# A minibinder at the strands and loops of a KGK family protein

The target is a KGK family protein from Nostocales, or possibly one domain of it.

Target sequence: MEFLADIEVEVEFVIQHSRNLRNIVVKHFELPGVNFRVTPDSTIGGCLIEALDIPPRANRPDGKPRYDLLNFRLTTKLDCSNFKSGQKVLVEKLQFY

Starting minibinder, 63 residues: LRVRARDVEAVLEGDTIRFTMADGSTITRPARGYTVTPALVDGRIVLRLRSLETDEVIDIYLD

Predicted starting complex, target first:
């Protein structure tokens, strides 16, 4: 069963590419047993999400892998908000399935 | 290269950048084929990766 939902995430890194592409790497709480995808209406902090990219490799302090990262690709052709590390932002209209 | 901004430390180790967060967790990024330099963009500290092959620039904000 598919449904739309919003989640709160915390910004880890902002990555700006010279071709006006921006990646926002965030951490989130895992949702048990569910998958999700970005929709055409999905936003992060009010900015449209173009795609969900592969998150960077990360490890917990004990050395075990982290699975709590997401990597959102934004278009920067709109004047979309400044994101800062540590900022909590809302991701809206993700499709869970 | 070692750069600290707020609670994040970035260290270039060979061909990999390792970011250590305040809680001790780490995030790594390949840097092979890039020069890595600290820079300021509108007063914010970045690690600037410049491709040796294409001259493309990637700024990773440390704040």

The site centres on a target strand running from Glu12 to His17, together with loops around Pro56 and Ser85. Binder strand 7 pairs with that strand through backbone hydrogen bonds, while binder strand 4 pairs with target Arg57 and Asn59. The binder's Val8, Phe19, Met21, Ile27 and Ile60 gather around target Phe13.

All structures and outcomes here are computed predictions, untested by experiment. Each candidate is made from, and compared with, the best design so far, called the working design. Every swap is in the binder.

## Around target Ser85 and Phe13

The first candidate, D63Q, removes the side-chain charge of terminal Asp63, whose backbone pairs with target Ser85. Calculations indicate a roughly neutral effect on complex formation, and the swap is not kept. Gln63 makes the same bond, which needs no particular side chain, although binder Val57 loses a hydrogen bond to target Ser18.

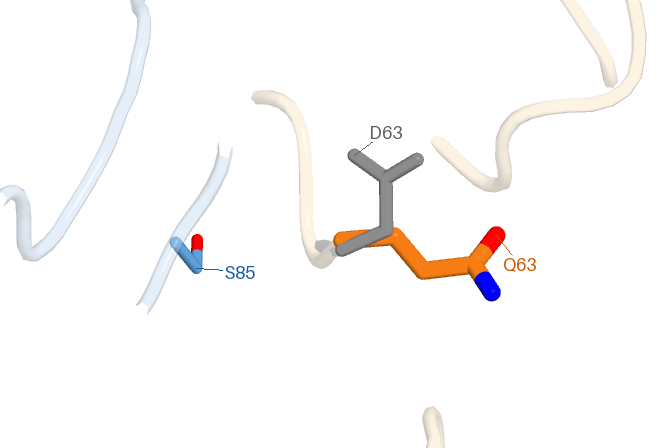
D63Q beside target Ser85, with the old side chain gray, the new one orange and the target blue. The close-ups each come from a single predicted structure, whose polar contacts are dashed; the description keeps to bonds found in a majority of the models.

D7R/V8I changes Asp7, a loop residue without a steady partner, and Val8, which rests against target Phe13. This candidate is predicted to bind far more loosely. It has no reliable placement on the target, and the effects of the reversed charge and the added bulk cannot yet be separated.

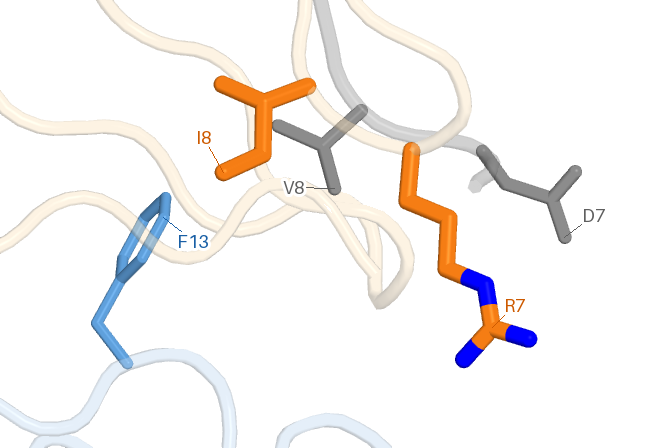
D7R/V8I overlaid on the earlier pose, with target Phe13.

D7R alone replaces the unengaged Asp7 and leaves Val8 in place. Its modelled hold is firmer, and it becomes the working design. Arg7 reaches target Glu10 to form a salt bridge and lies against target Ser85. This implicates V8I in the previous result, perhaps because an extra methyl group crowds the packing around target Phe13.

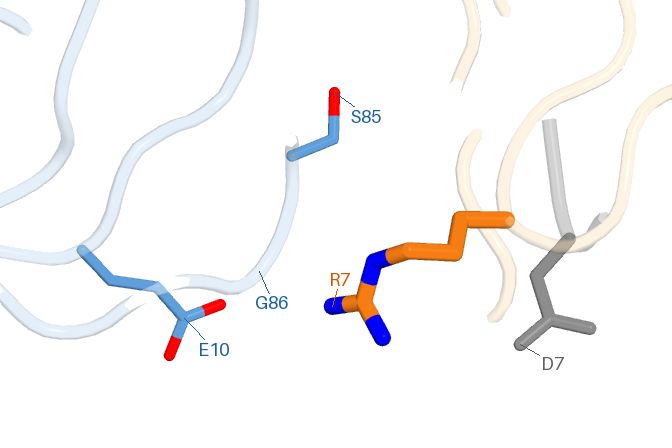
D7R with target Glu10, Ser85 and Gly86.

R7M/E56D/I60V/D63P alters that arginine, Glu56 (salt-bridged to target Arg19), Ile60 (against target Ile15) and Asp63 (paired with target Ser85). Predicted affinity is much lower. No dependable complex emerges, but the lost positive charge, shortened side chains and proline's missing backbone NH could all contribute.

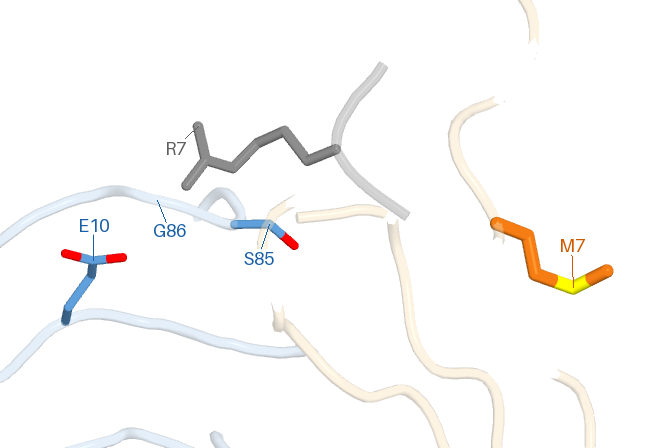
R7M overlaid on the earlier pose, with target Glu10, Ser85 and Gly86.

## The pairing strands and their supports

V41L enlarges Val41, a strand 5 residue with no lasting target contact. The computed interface is far worse than the working design's. The binding geometry becomes uncertain, and the contacts do not explain why.

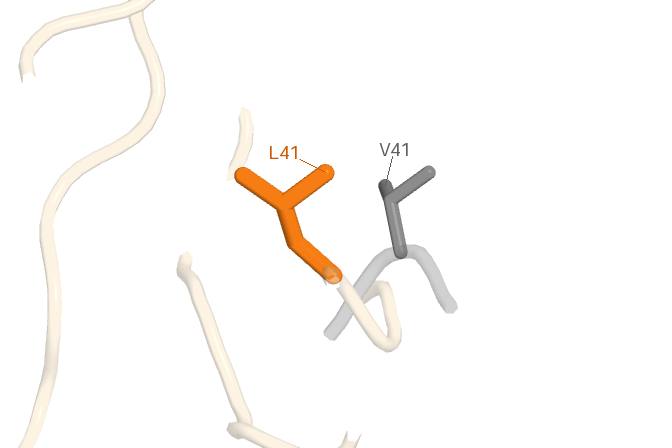
V41L overlaid on the earlier pose.

In S25D/T37I/Y61L/D63Q, the old Ser25 touches target Arg60 and Pro61 and hydrogen-bonds to target Arg66. Tyr61 and Asp63 pair with target Val14 and Ser85, while Thr37 has no steady partner. Binding is predicted to weaken sharply, leaving no trustworthy pose. Aspartate might seem suited to the arginines, but target Asp68 is also near and could repel it. The other swaps may matter as much.

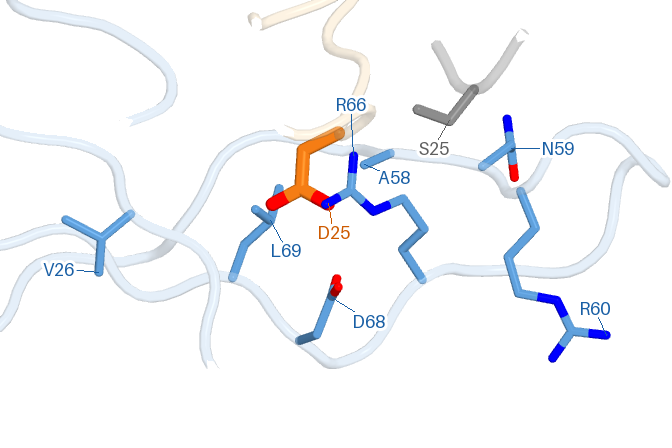
S25D overlaid on the earlier pose, with target residues including Arg60, Arg66 and Asp68.

F19Q puts an amide in place of the Phe19 ring that meets target Phe13. Calculations indicate that this strongly disfavors complex formation. With no settled pose to inspect, the likely reason is that polar glutamine disrupts the hydrophobic cluster receiving the target's ring.

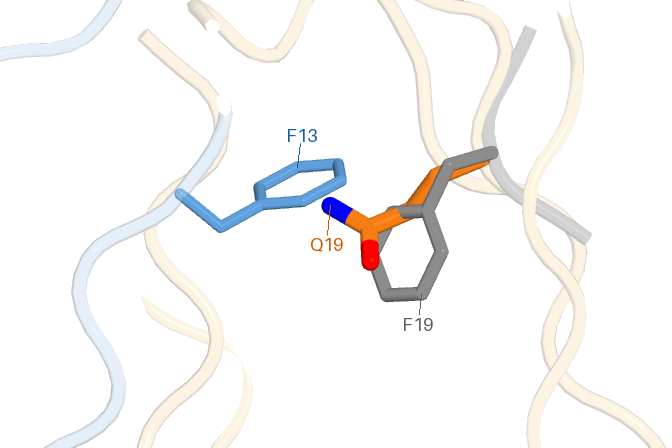
F19Q overlaid on the earlier pose, with target Phe13.

D23P/L62I changes two loop residues, Asp23 and Leu62, which only graze target Pro61 and Ser85, respectively. The candidate is expected to bind much more loosely and cannot be placed reliably. Proline and β-branched isoleucine both restrict the backbone, so either might disturb an adjoining strand.

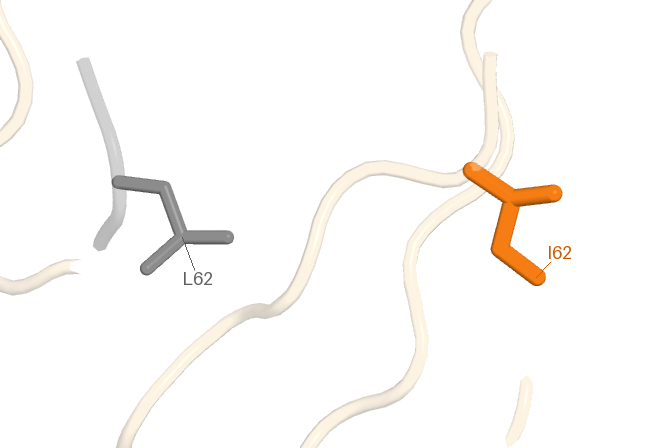
L62I overlaid on the earlier pose.

L49F introduces a ring on strand 6, where Leu49 makes no regular contact with the target. The modelled hold is far looser, with no clear docking position. The added bulk may upset the binder's own packing, though the contacts offer no evidence.

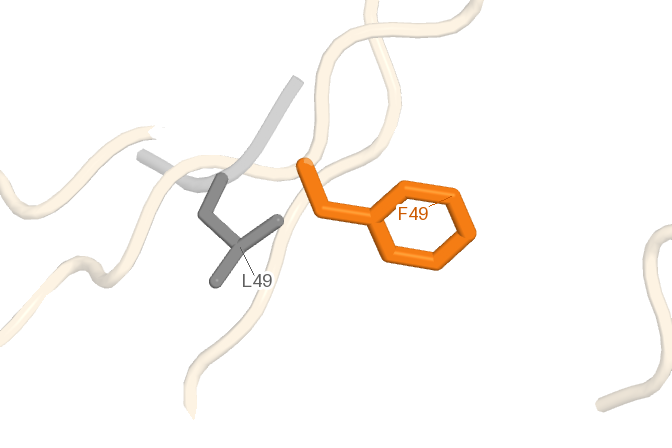
L49F overlaid on the earlier pose.

F19W/V57T/D59T/Y61L enlarges Phe19 beside target Phe13 and changes the strand 7 residues paired with target Ser18, Gln16 and Val14. Predicted affinity falls steeply. Yet Trp19, Thr59 and Leu61 retain their predecessors' contacts, while Thr57 loses the backbone bond and merely brushes target Gln16. Fraying of the pairing or a poorer side-chain fit may be responsible, but no swap is isolated.

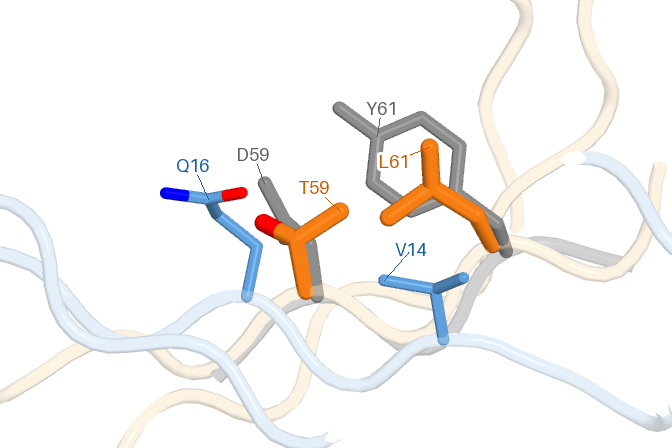
D59T/Y61L with target Val14 and Gln16.

I17V trims Ile17, a strand 3 residue without a steady target partner. The computed interface is about equal to that of the working design, which stays unchanged. Val17 is likewise unengaged, suggesting that the missing methyl group is dispensable.

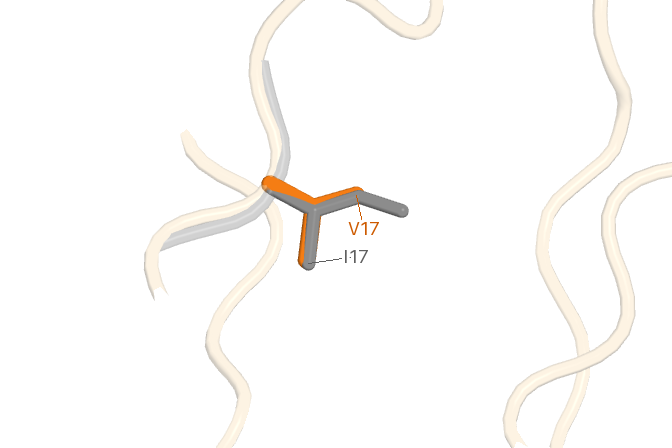
I17V in the binder.

V8Y/F19L/G24D/T28E replaces Val8 and Phe19, both against target Phe13, along with Gly24, which skims target Pro61, and Thr28, paired with target Arg57. Predicted binding is greatly weakened, and the pose is unresolved. Reshaping the hydrophobic cluster or losing glycine's flexibility could outweigh any attraction between Glu28 and the target arginine.

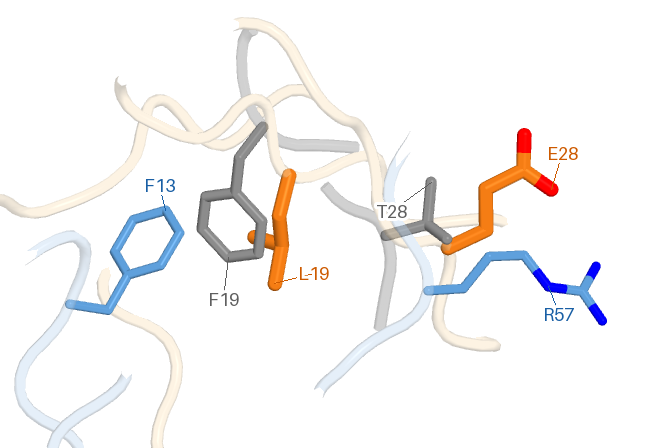
F19L/T28E overlaid on the earlier pose, with target Phe13 and Arg57.

## The polar rim

R7P/R44K replaces Arg7, which engages target Glu10 and Ser85, and Arg44, which hydrogen-bonds to the backbone of target Phe83. In the calculations, complex formation is heavily disfavored and no arrangement is convincing. Proline cannot form the salt bridge, and lysine keeps arginine's charge without its reach or bonding geometry, so either could be costly.

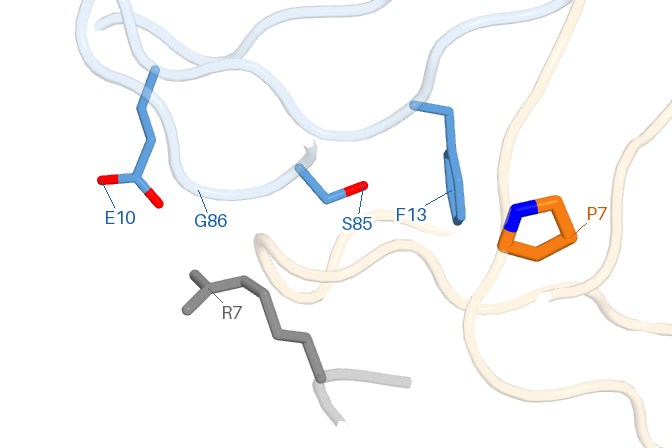
R7P overlaid on the earlier pose, with target Glu10, Phe13, Ser85 and Gly86.

S25N/T54D/E56L/Y61L changes the unengaged Thr54 and the partners of target Arg66, Arg19 and Val14, namely Ser25, Glu56 and Tyr61. The candidate is predicted to bind far less tightly. Its placement is uncertain, but leucine cannot preserve the Glu56 salt bridge, and asparagine may fit poorly in the space serine occupies.

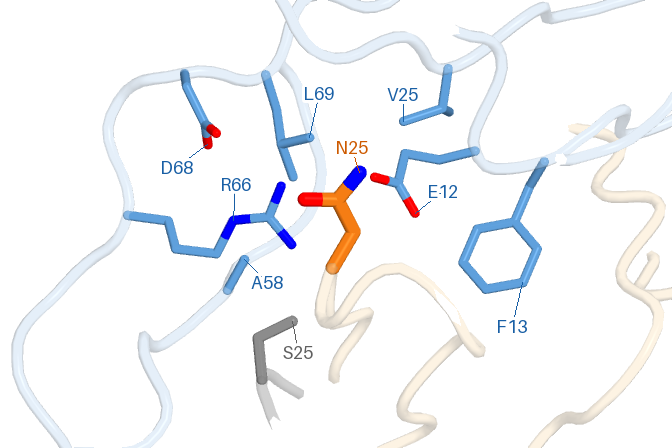
S25N overlaid on the earlier pose, with target residues including Ala58, Arg66 and Asp68.

D23F/S25E/E56W/V57S also replaces Ser25 and Glu56, the partners of target Arg66 and Arg19, together with Asp23 near target Pro61 and Val57, paired with target Ser18. The modelled hold is much looser, without a credible pose. Crowding at position 25 and loss of the acid at 56 are plausible, unseparated causes.

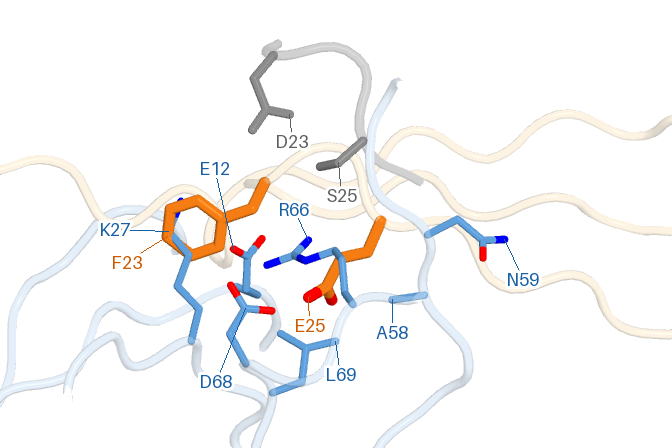
D23F/S25E overlaid on the earlier pose, with target residues including Glu12, Arg66 and Asp68.

E56G/V57I removes the side chain that bridges to target Arg19 and enlarges the valine paired with target Ser18. Computed affinity is far lower. The binder shifts: Gly56 has no steady partner, and Ile57 only grazes target Gln16 and His17. Binder Arg7, Ser25 and Ile58 also lose their packing against target Ser85, Pro61 and His17, suggesting that this end of strand 7 helps position the whole binder.

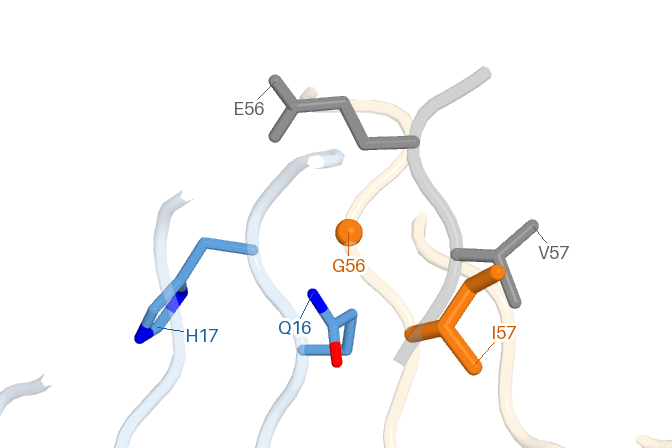
E56G/V57I with target Gln16 and His17, the old binder overlaid on the new pose.

## The hydrophobic centre and its flanks

I17V/R29I/T37E/V41L changes Arg29, in light contact with target Ile15, and three residues without steady target contacts. The predicted interface is better, and all four swaps enter the working design. Ile29 settles against target Pro56 and Leu41 against target Gln16, while Val17 and Glu37 remain unengaged. Binder Arg44 gains packing against target Lys84, and Arg7 loses its salt bridge. The added packing plausibly helps, but because V41L alone is strongly unfavorable in the predictions, its effect appears to depend on its companions.

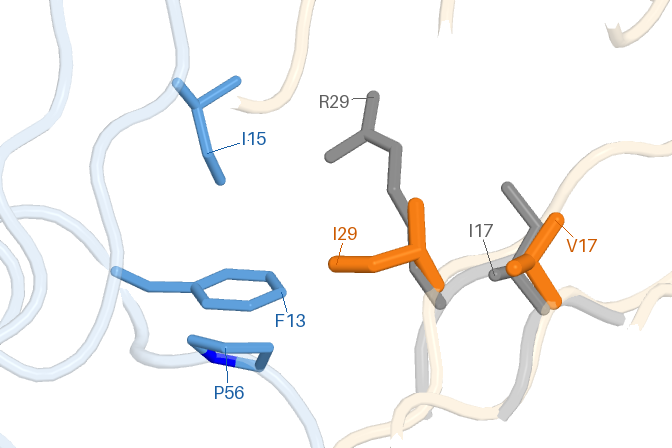
I17V/R29I with target Phe13, Ile15 and Pro56.

R7M/I27A/V57A/D63E shortens Ile27, which nestles among target Phe13, Pro56 and Leu69. Arg7 rests on target Ser85, while Val57 and Asp63 now touch the target only lightly. Binding is predicted to weaken greatly. Met7 keeps its contact, and Ala57 and Glu63 restore backbone pairing, but Ala27 reaches only target Phe13 and Ala58. Binder Leu41, Arg44 and Ile60 also lose packing. A hollow at position 27 may cost more than the hydrogen bonds return, although that swap is not tested alone.

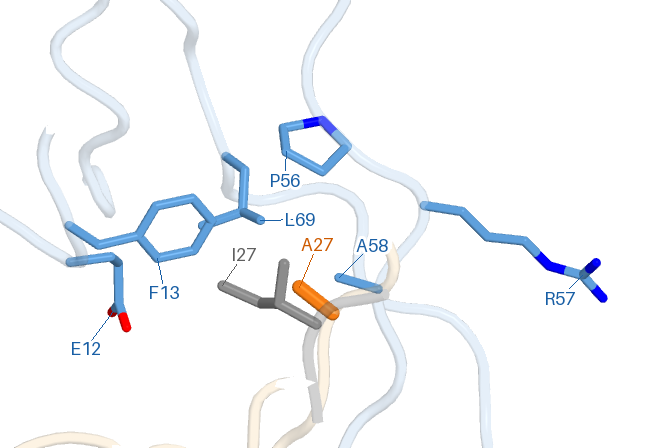
I27A with target residues including Phe13, Pro56, Ala58 and Leu69.

A5S/I45L changes Ala5 in a loop and Ile45 on strand 6, neither in steady contact with the target. Calculations indicate that the pair favors complex formation, and both swaps are kept. Neither new residue engages the target. However, binder Arg7 now hydrogen-bonds to target Ser85 and the backbone of target Glu12, and lies against target Phe13, while binder Arg44 loses its packing against target Lys84. A small internal adjustment may seat Arg7 better, though neither swap can be credited separately.

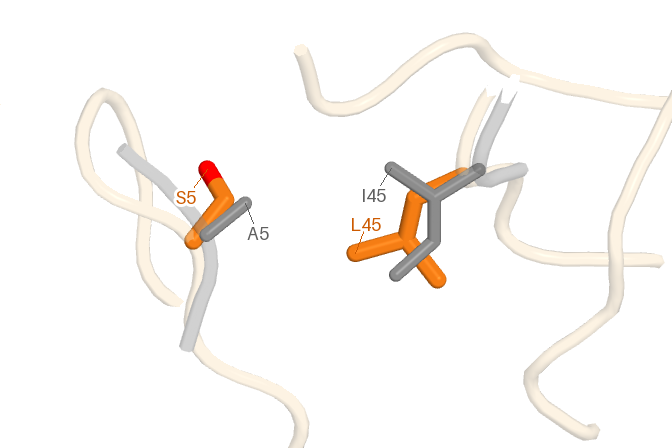
A5S/I45L in the binder.

## The interface as a whole

This last candidate is the best overall and is predicted to bind far better than the starting design. It carries A5S/D7R/I17V/R29I/T37E/V41L/I45L.

Final sequence: LRVRSRRVEAVLEGDTVRFTMADGSTITIPARGYTVEPALLDGRLVLRLRSLETDEVIDIYLD

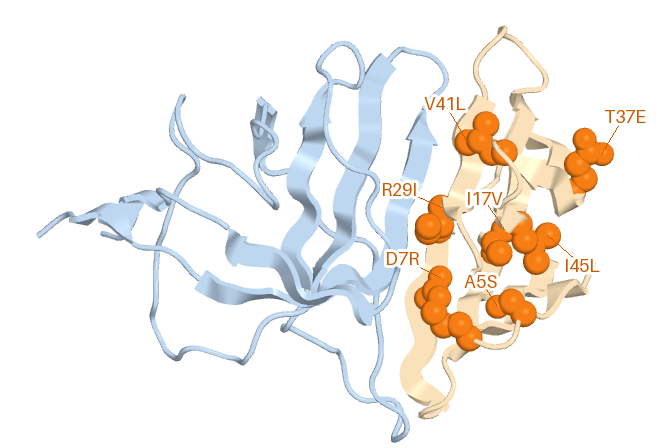
The final complex, with the target pale blue, the binder pale orange and side chains that differ from the start as orange spheres.

The predictions favor a binder that encloses target Phe13 between two stretches of backbone pairing. Binder positions 57, 59 and 61 pair with target Ser18, Gln16 and Val14, and positions 26 and 28 with target Asn59 and Arg57. Between them, the preferred binder side chains are hydrophobic: Phe19, Met21, Ile27 and Ile60. Nonpolar residues at 29 and 41 are favored within the combination tested.

At the rim, the predictions favor arginine at binder position 7, which can offer a salt bridge, hydrogen bonds or packing. They also support retaining the small, polar Ser25, the hydrogen-bond donor Arg44 and the acidic Glu56, though that evidence comes from combined swaps.

The clearest changes to avoid are glutamine at 19, phenylalanine at 49 and leucine at 41 on its own. Extra bulk at 8, a shortened side chain at 27 and new loop prolines are also suspect. Positions without direct contacts deserve care too, since predicted binding can rise or fall with the residues that support the interface.